Target, a retroviral-like aspartic protease from Bacteroidales: MEYPIHHTISKVGLPLIVTSDSPKLCFLVDTGATHNLLFSFVYEHLKDSFTAYREKNFVMGIDGEKKETMQIETELSFGGQNSSALFSVIDSDRAVAQIQSETGIQIHGILGIPFLIDNKWILDFSNLKIKSA

Starting binder, a 122-residue nanobody (VHH): QVQLQESGGGLVQAGGSLRLSCAASGTDVSRSFVGWYRQAPGKEREFVATITPGGGTNYADSVKGRFTISRDNAKNTVYLQMNSLKPEDTAVYYCAVNKINFDRPIGGPFYWGQGTQVTVSS

The two are predicted to dock like this:
Amino acid sequence: MEYPIHHTISKVGLPLIVTSDSPKLCFLVDTGATHNLLFSFVYEHLKDSFTAYREKNFVMGIDGEKKETMQIETELSFGGQNSSALFSVIDSDRAVAQIQSETGIQIHGILGIPFLIDNKWILDFSNLKIKSA
Amino acid sequence: QVQLQESGGGLVQAGGSLRLSCAASGTDVSRSFVGWYRQAPGKEREFVATITPGGGTNYADSVKGRFTISRDNAKNTVYLQMNSLKPEDTAVYYCAVNKINFDRPIGGPFYWGQGTQVTVSS
Repeated sequence: MEYPIHHTISKVGLPLIVTSDSPKLCFLVDTGATHNLLFSFVYEHLKDSFTAYREKNFVMGIDGEKKETMQIETELSFGGQNSSALFSVIDSDRAVAQIQSETGIQIHGILGIPFLIDNKWILDFSNLKIKSA
Repeated sequence: QVQLQESGGGLVQAGGSLRLSCAASGTDVSRSFVGWYRQAPGKEREFVATITPGGGTNYADSVKGRFTISRDNAKNTVYLQMNSLKPEDTAVYYCAVNKINFDRPIGGPFYWGQGTQVTVSS
């Protein structure tokens, strides 16, 4: 797979990739993210449409408090190649809102280091492409 | 069919306040990106504030601390509270909706209201 990112780099300064199949989902590829993230508005609209969906709770300890965070696992297609990924569902943040308000580009989630490692993706900023074998 | 109706504009003295309303139909504001934009004569339309489906907010630097975007899901209405108004805030204010888009996440259409005039006198 080779996926050009020069257009989204020029528009918003970020490497964005869109799934090849419907529903078309736009992901920020973020080497600073230790988890794959799906924004809650995406989950709420598409939960019955995911082909490989599961829900599990996990507990995070914060100074004597624990919080549950929803996770899903689903299959995504990039460049015609299917990949399974585990996502934590979170609310979208200010940066996503700013990008949408300025450009109309809707970021639906973030692909983090676990996805990049599992799928052996190469971020080629020299040629402005995302590559895999 | 998405329709947006702005209201609450008018003439106000510098330092005053106004509250703009954007009543929406044909879309659910709690499931949309909704924003306020403004255009002064001879200038390009500029971003003012936005609220995401998840409730996250963002503001232009020129209005931070003075303007607040909010929404009332029961009335399907988005508000812009404008405080400490300055003459440079004078513009036509537009409400815009960008629906959640799973067909063209890059480049989907905005739906615009007709605008409401805000005039701030010195």

The site has three neighbouring parts. Target V18, P23, L25 and C26, with nearby I105 and H108, form a largely nonpolar surface that receives F102, P105 and I106 of the binder's CDR3. The target helix carrying F41 and H45 meets binder R31, F33, P53, I100 and F102. The more polar target stretch from S92 to Q106 faces CDR2, framework Y37 and F47, and both ends of CDR3.

Numbering runs sequentially along each chain, with no antibody scheme. Every structure and every effect on binding here is computed, and none is measured. Each mutant is built on the best design so far, the incumbent, and compared with it.

The first mutant is I106M in CDR3, where the isoleucine rests against target V18, C26 and I105. The short version for I106M: likely no change in binding. The methionine reaches target T8 and L16 and keeps V18 and I105, but leaves C26, and some CDR1 and CDR2 packing slips. The gains and losses may cancel. The starting design remains the incumbent.

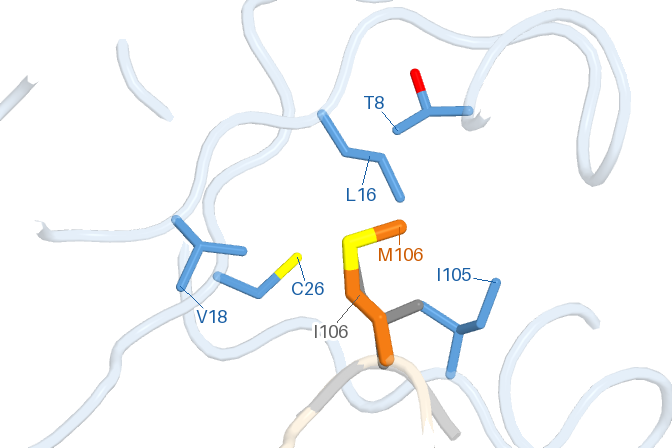
Binder I106M, with the old side chain gray, the new one orange, and target T8, L16, V18, C26 and I105 blue. In every panel, a dashed line is a polar contact in that particular model; only those that persist from model to model count as bonds in the text.

T50F and I100Y come together. In CDR2, T50 lies against target A97 and S101, and in CDR3, I100 lies against target F41 and H45. With this pair, the predicted association seems to deteriorate sharply. The mutant cannot be placed reliably on the target. Either ring might crowd a snug contact with a helix, but I cannot separate their effects.

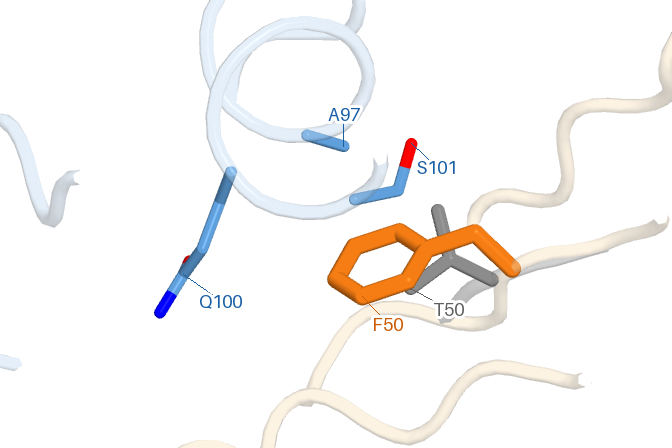
Binder T50F beside target A97, Q100 and S101.

F33L replaces a CDR1 ring that touches target F41, Q100 and Q106. The way I see it, F33L is a large loss for predicted binding. No dependable binding geometry emerges. The phenylalanine spans two parts of the site, and leucine probably lacks the reach and flat surface to do the same.

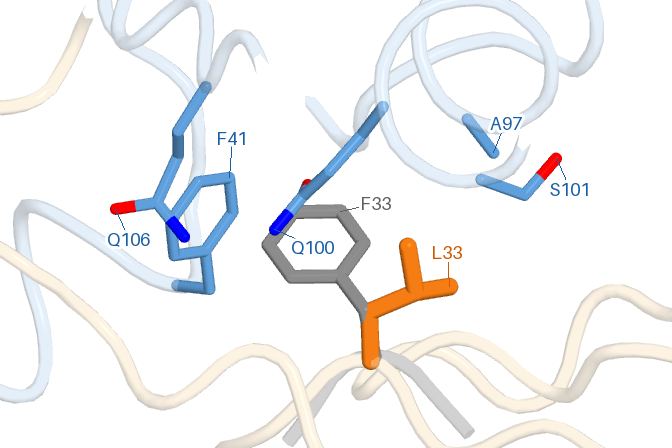
Binder F33L among target F41, A97, Q100, S101 and Q106.

T52V and P53F alter adjacent CDR2 residues. T52 hydrogen-bonds to target S92 and touches A97, while P53 sits against target F41. The pair is expected to lower affinity for the target greatly, and the resulting complex is too uncertain to read. Valine removes a hydroxyl, and phenylalanine replaces a compact residue that constrains the loop, so either could be responsible.

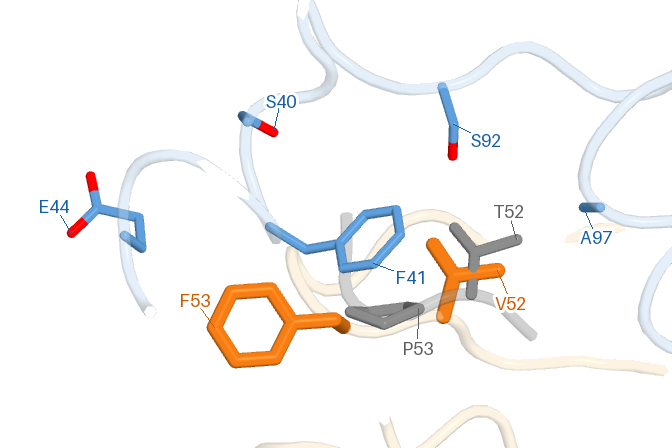
Binder T52V and P53F with target S40, F41, E44, S92 and A97.

G108N adds a side chain to a CDR3 glycine that only grazes target G104. The short version for G108N: likely better binding. The asparagine merely brushes target G104 and Q106, so the contacts do not explain the gain. Perhaps replacing glycine makes the loop less flexible. This mutant becomes the incumbent.

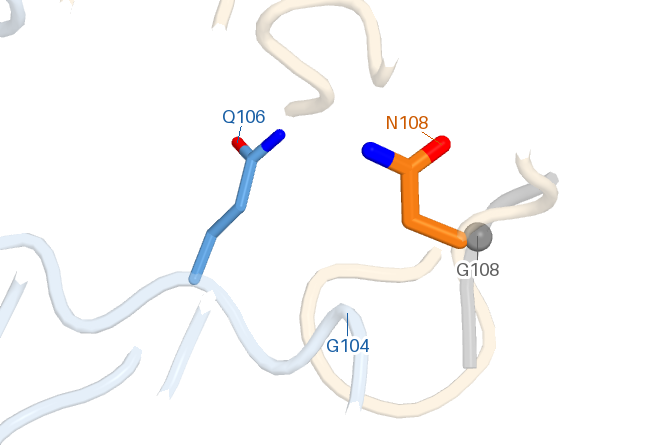
Binder G108N near target G104 and Q106.

F102L changes a CDR3 residue nestled among target P23, L25, V42, H45, L46 and H108, with its backbone hydrogen-bonded to that of target K24. With F102L, the modelled association seems to deteriorate. Leucine keeps the backbone bond and much of the packing but no longer reaches L25 or V42. It probably underfills the pocket, and F102 stays.

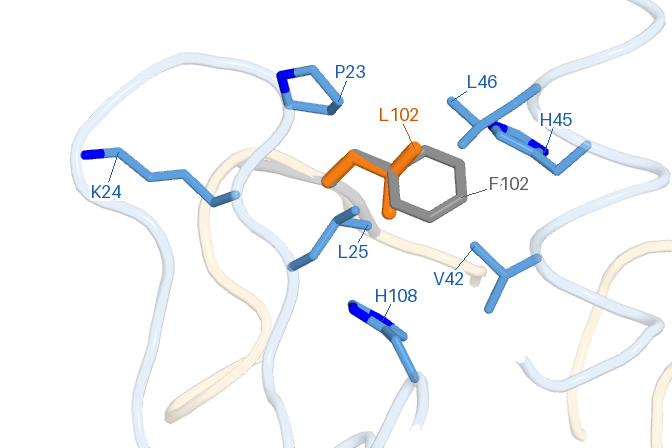
Binder F102L surrounded by target P23, K24, L25, V42, H45, L46 and H108.

R31L takes the charge off a CDR1 residue that leans on target H45. The way I see it, R31L is a non-event for predicted binding. Leucine hardly reaches H45, which suggests that neither the charge nor close packing is essential here. The incumbent keeps R31.

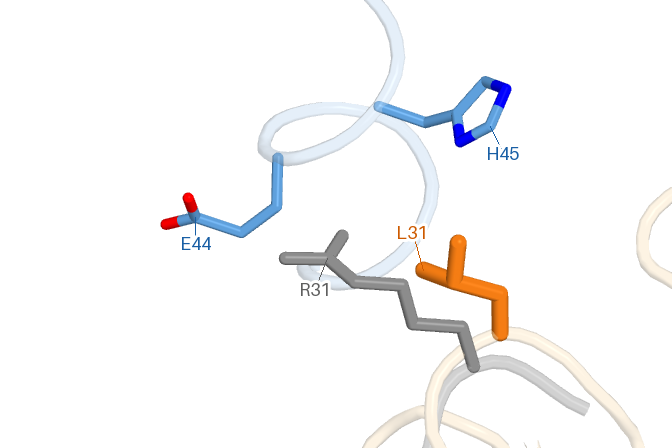
Binder R31L next to target E44 and H45.

D103E and F110Y both fall in CDR3. D103 skims target K24, and F110 rests on target T103 and G104. Together they are expected to lower affinity for the target. E103 still only skims K24, whereas Y110 moves to target Q100 and S101. Binder Y37 loses its hydrogen bond to the S101 backbone, and binder T50 its contact with S101. Binder K64 is no longer near the like charge of target R94, apparently too little compensation. I suspect the tyrosine, though this pair cannot establish that.

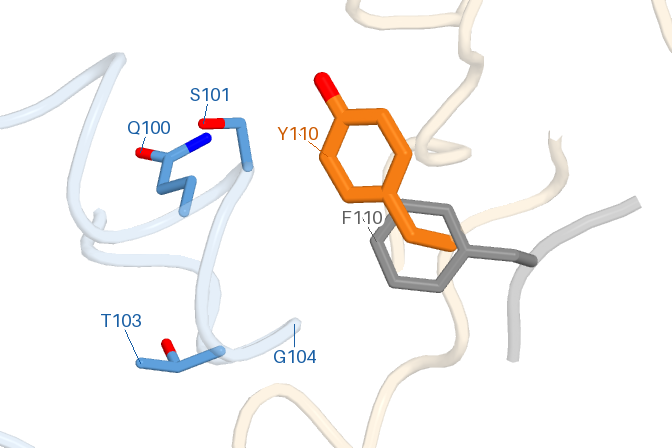
Binder F110Y with target Q100, S101, T103 and G104.

K99D and I100P change consecutive CDR3 residues. The K99 backbone hydrogen-bonds to target Q106, and I100 covers target F41 and H45. The short version for this pair: likely much worse binding. There is no trustworthy placement to inspect. Proline could distort a stretch that binds through its backbone, and the charge reversal could also contribute.

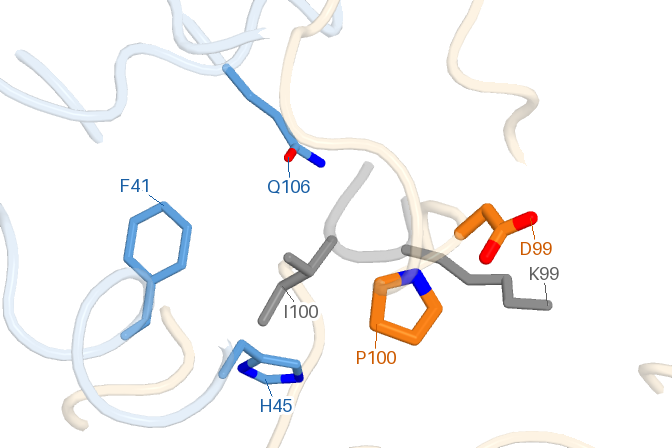
Binder K99D and I100P, laid onto the earlier design's pose, with target F41, H45 and Q106.

T52V is now paired with N98F. In the incumbent, T52 makes only glancing contact with target S92 and A97, while N98 in CDR3 lies against target Q100 and hydrogen-bonds to it. With these replacements, the predicted association seems to deteriorate badly. V52 meets target D93, and F98 meets A97 and Q100 without the hydrogen bond. Binder G107 and N108 gain backbone bonds to target G104, but binder F33 loses Q106, and binder Y37 and T50 lose their links to S101. The added bulk may be shifting the interface, though neither replacement is isolated.

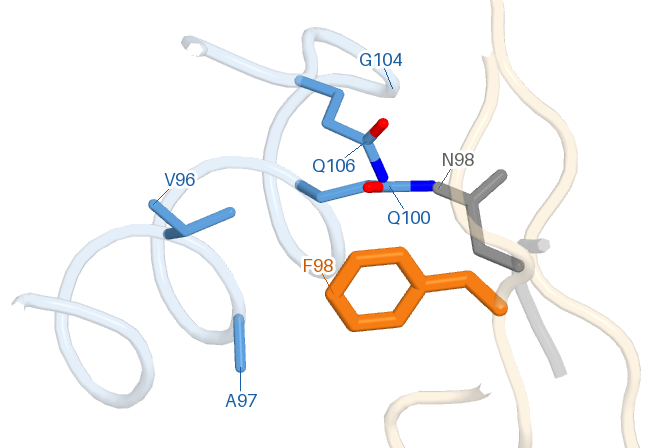
Binder N98F among target V96, A97, Q100, G104 and Q106.

I106M returns, this time with N108A. The incumbent's I106 touches target V18 and I105, and its N108 brushes target G104 and Q106. The way I see it, the pair is a gain for predicted binding. M106 adds target T8, L16 and C26, while A108 stays as peripheral as the asparagine. The flexible methionine plausibly suits this nonpolar patch, but it makes no clear difference alone in the starting design, and N108A has no separate test. The credit goes to the pair, and both enter the incumbent.

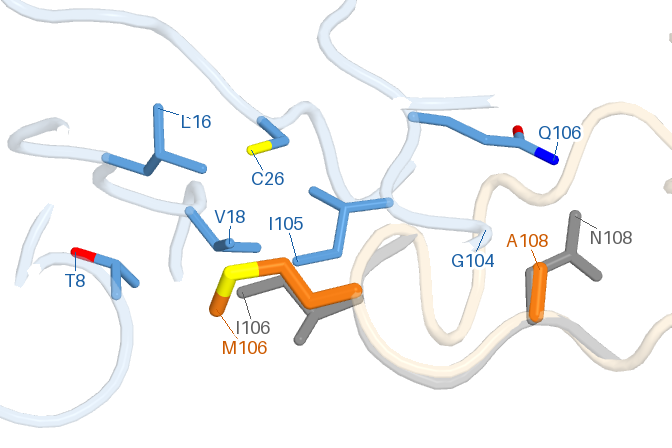
Binder I106M and N108A with target T8, L16, V18, C26, G104, I105 and Q106.

N98L replaces an amide that now hydrogen-bonds to both target Q100 and Q106. N98L in the binder is expected to lower affinity for the target steeply. Leucine still touches Q100 but makes neither bond. Binder R31 and T50 also lose packing, although the binder's N101 backbone gains a bond to target H108. Since leucine is close to asparagine in size, the missing polar group is the likely cause.

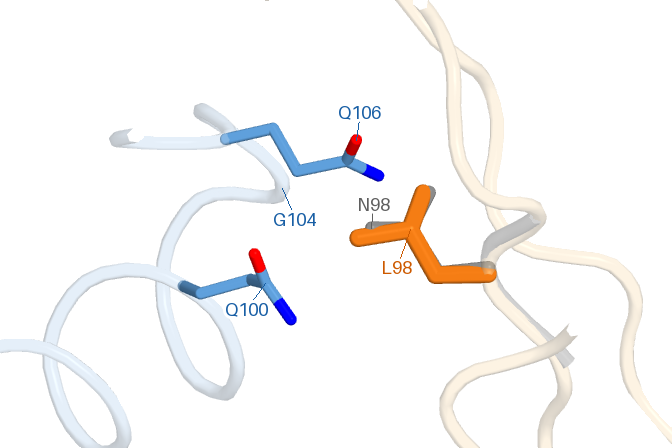
Binder N98L beside target Q100, G104 and Q106.

R31Y puts a ring where the CDR1 arginine rests on target H45. The short version for R31Y: likely no change in binding. Tyrosine lies against the same histidine, apparently an even trade, and it is not carried forward.

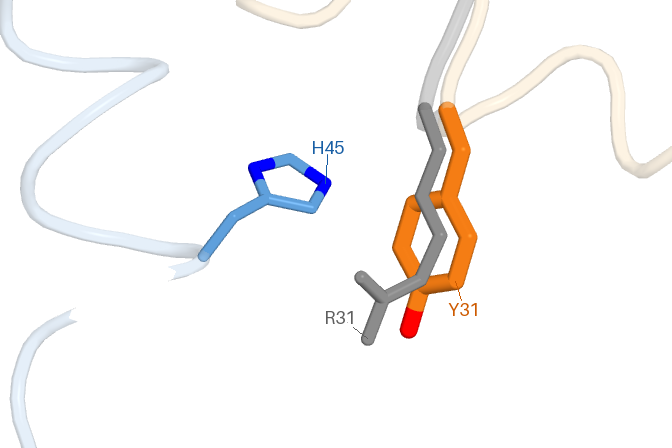
Binder R31Y next to target H45.

R31K keeps the positive charge at that H45 contact, on a shorter side chain. With R31K, the computed association seems to deteriorate severely. Lysine still touches H45, but binder F33 loses target Q100 and Q106, and binder Y37 loses its bond to S101. New contacts form with target D93, G104 and H108, suggesting a shifted pose. With leucine and tyrosine both tolerated, the local chemistry does not explain this result.

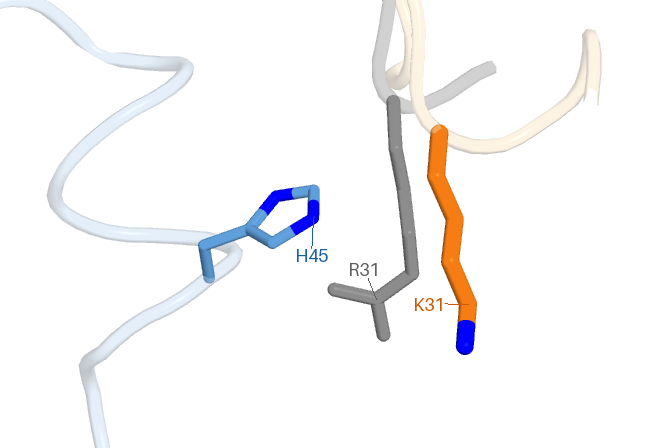
Binder R31K next to target H45.

F33G removes the CDR1 side chain lying between target F41, Q100 and Q106. The way I see it, F33G is a heavy loss for predicted binding. As with leucine, the binder finds no convincing position on the target. Both results point to a need for the full ring.

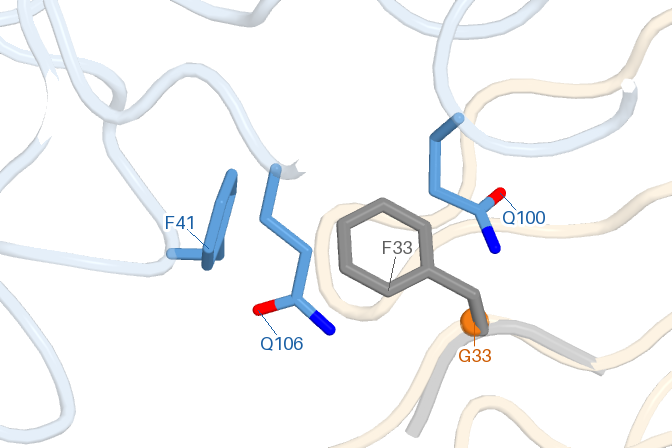
Binder F33G, laid onto the earlier design's pose, with target F41, Q100 and Q106.

T52N changes the CDR2 threonine, which in this incumbent rests on target A97 with no bond to S92. T52N in the binder is expected to raise affinity for the target. The asparagine hydrogen-bonds to S92, and binder N58 takes up contact with A97, while binder N98 gives up its packing against Q100 but keeps its bonds. The longer polar side chain probably reaches the serine more easily. N52 joins the incumbent.

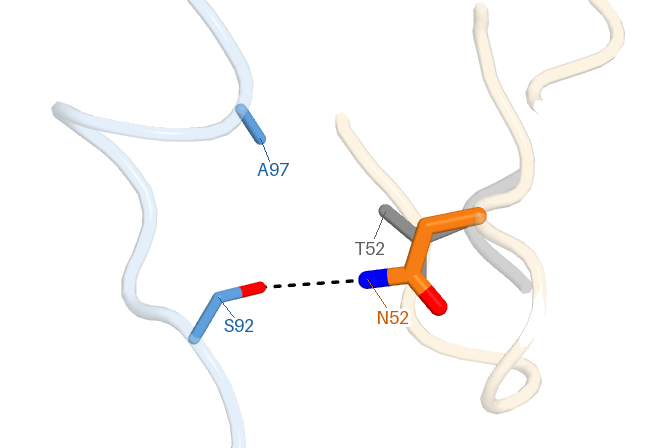
Binder T52N with target S92 and A97.

F110Y is tried alone, at a CDR3 ring that sits on target G104. The short version for F110Y: likely much worse binding. The tyrosine again moves to target Q100 and S101. Framework Y37 and F47 both lose their hold on S101, and binder R31 leaves H45, while contacts appear with target R94 and H108. The added hydroxyl is enough to cause the predicted loss, perhaps by drawing the ring into space the framework needs. F110 stays.

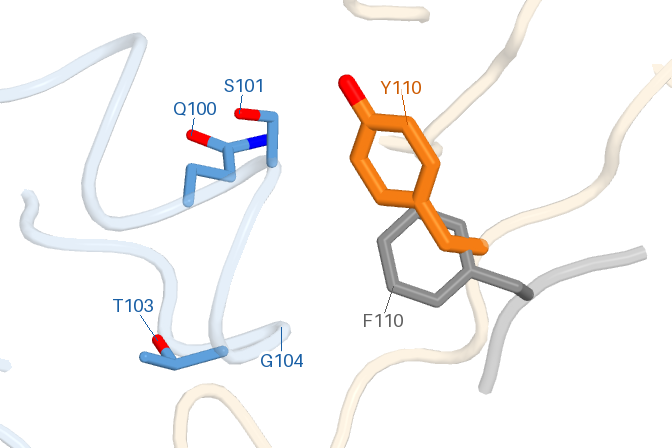
Binder F110Y beside target Q100, S101, T103 and G104.

The best design overall carries T52N, I106M and G108A, the last reached by way of asparagine. It is predicted to bind far better than the start, and its interface is modelled with confidence.

Final sequence: QVQLQESGGGLVQAGGSLRLSCAASGTDVSRSFVGWYRQAPGKEREFVATINPGGGTNYADSVKGRFTISRDNAKNTVYLQMNSLKPEDTAVYYCAVNKINFDRPMGAPFYWGQGTQVTVSS

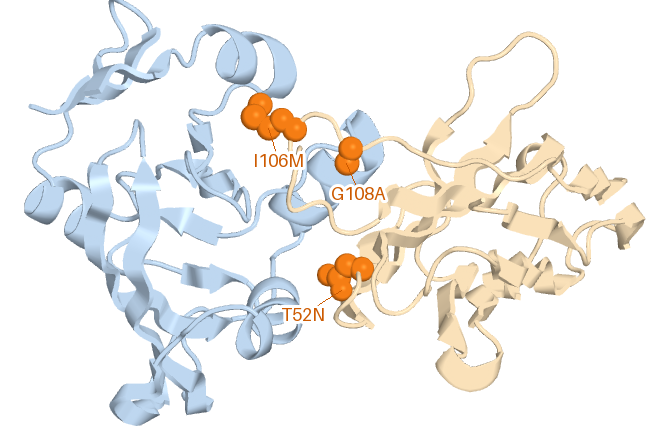
The whole final complex, with the target pale blue, the binder pale orange, and the side chains that differ from the start as orange spheres.

Against this target, the predictions favor phenylalanine at three binder positions: F33 across target F41, Q100 and Q106, F102 in the pocket reaching target L25 and V42, and F110 on target G104. They favor small polar amides facing the polar stretch, with binder N98 bonding to Q100 and Q106 and binder N52 to S92. They also favor methionine at binder 106, over target V18, C26 and I105, when it comes with alanine at 108.

Around these positions, the preferred models keep the CDR3 backbone bonded to target K24 and Q106, binder I100 against F41 and H45, and framework Y37 and F47 against S101. Loss of the Y37 bond recurs in several mutants with weaker predicted binding. Binder position 31 accepts arginine, leucine or tyrosine, but lysine is disfavored.

The predictions argue against smaller side chains at binder 33 and 102, a nonpolar one at 98, and tyrosine at 110. They also disfavor T50F with I100Y, T52V with P53F, and K99D with I100P, though those warnings apply only to the pairs.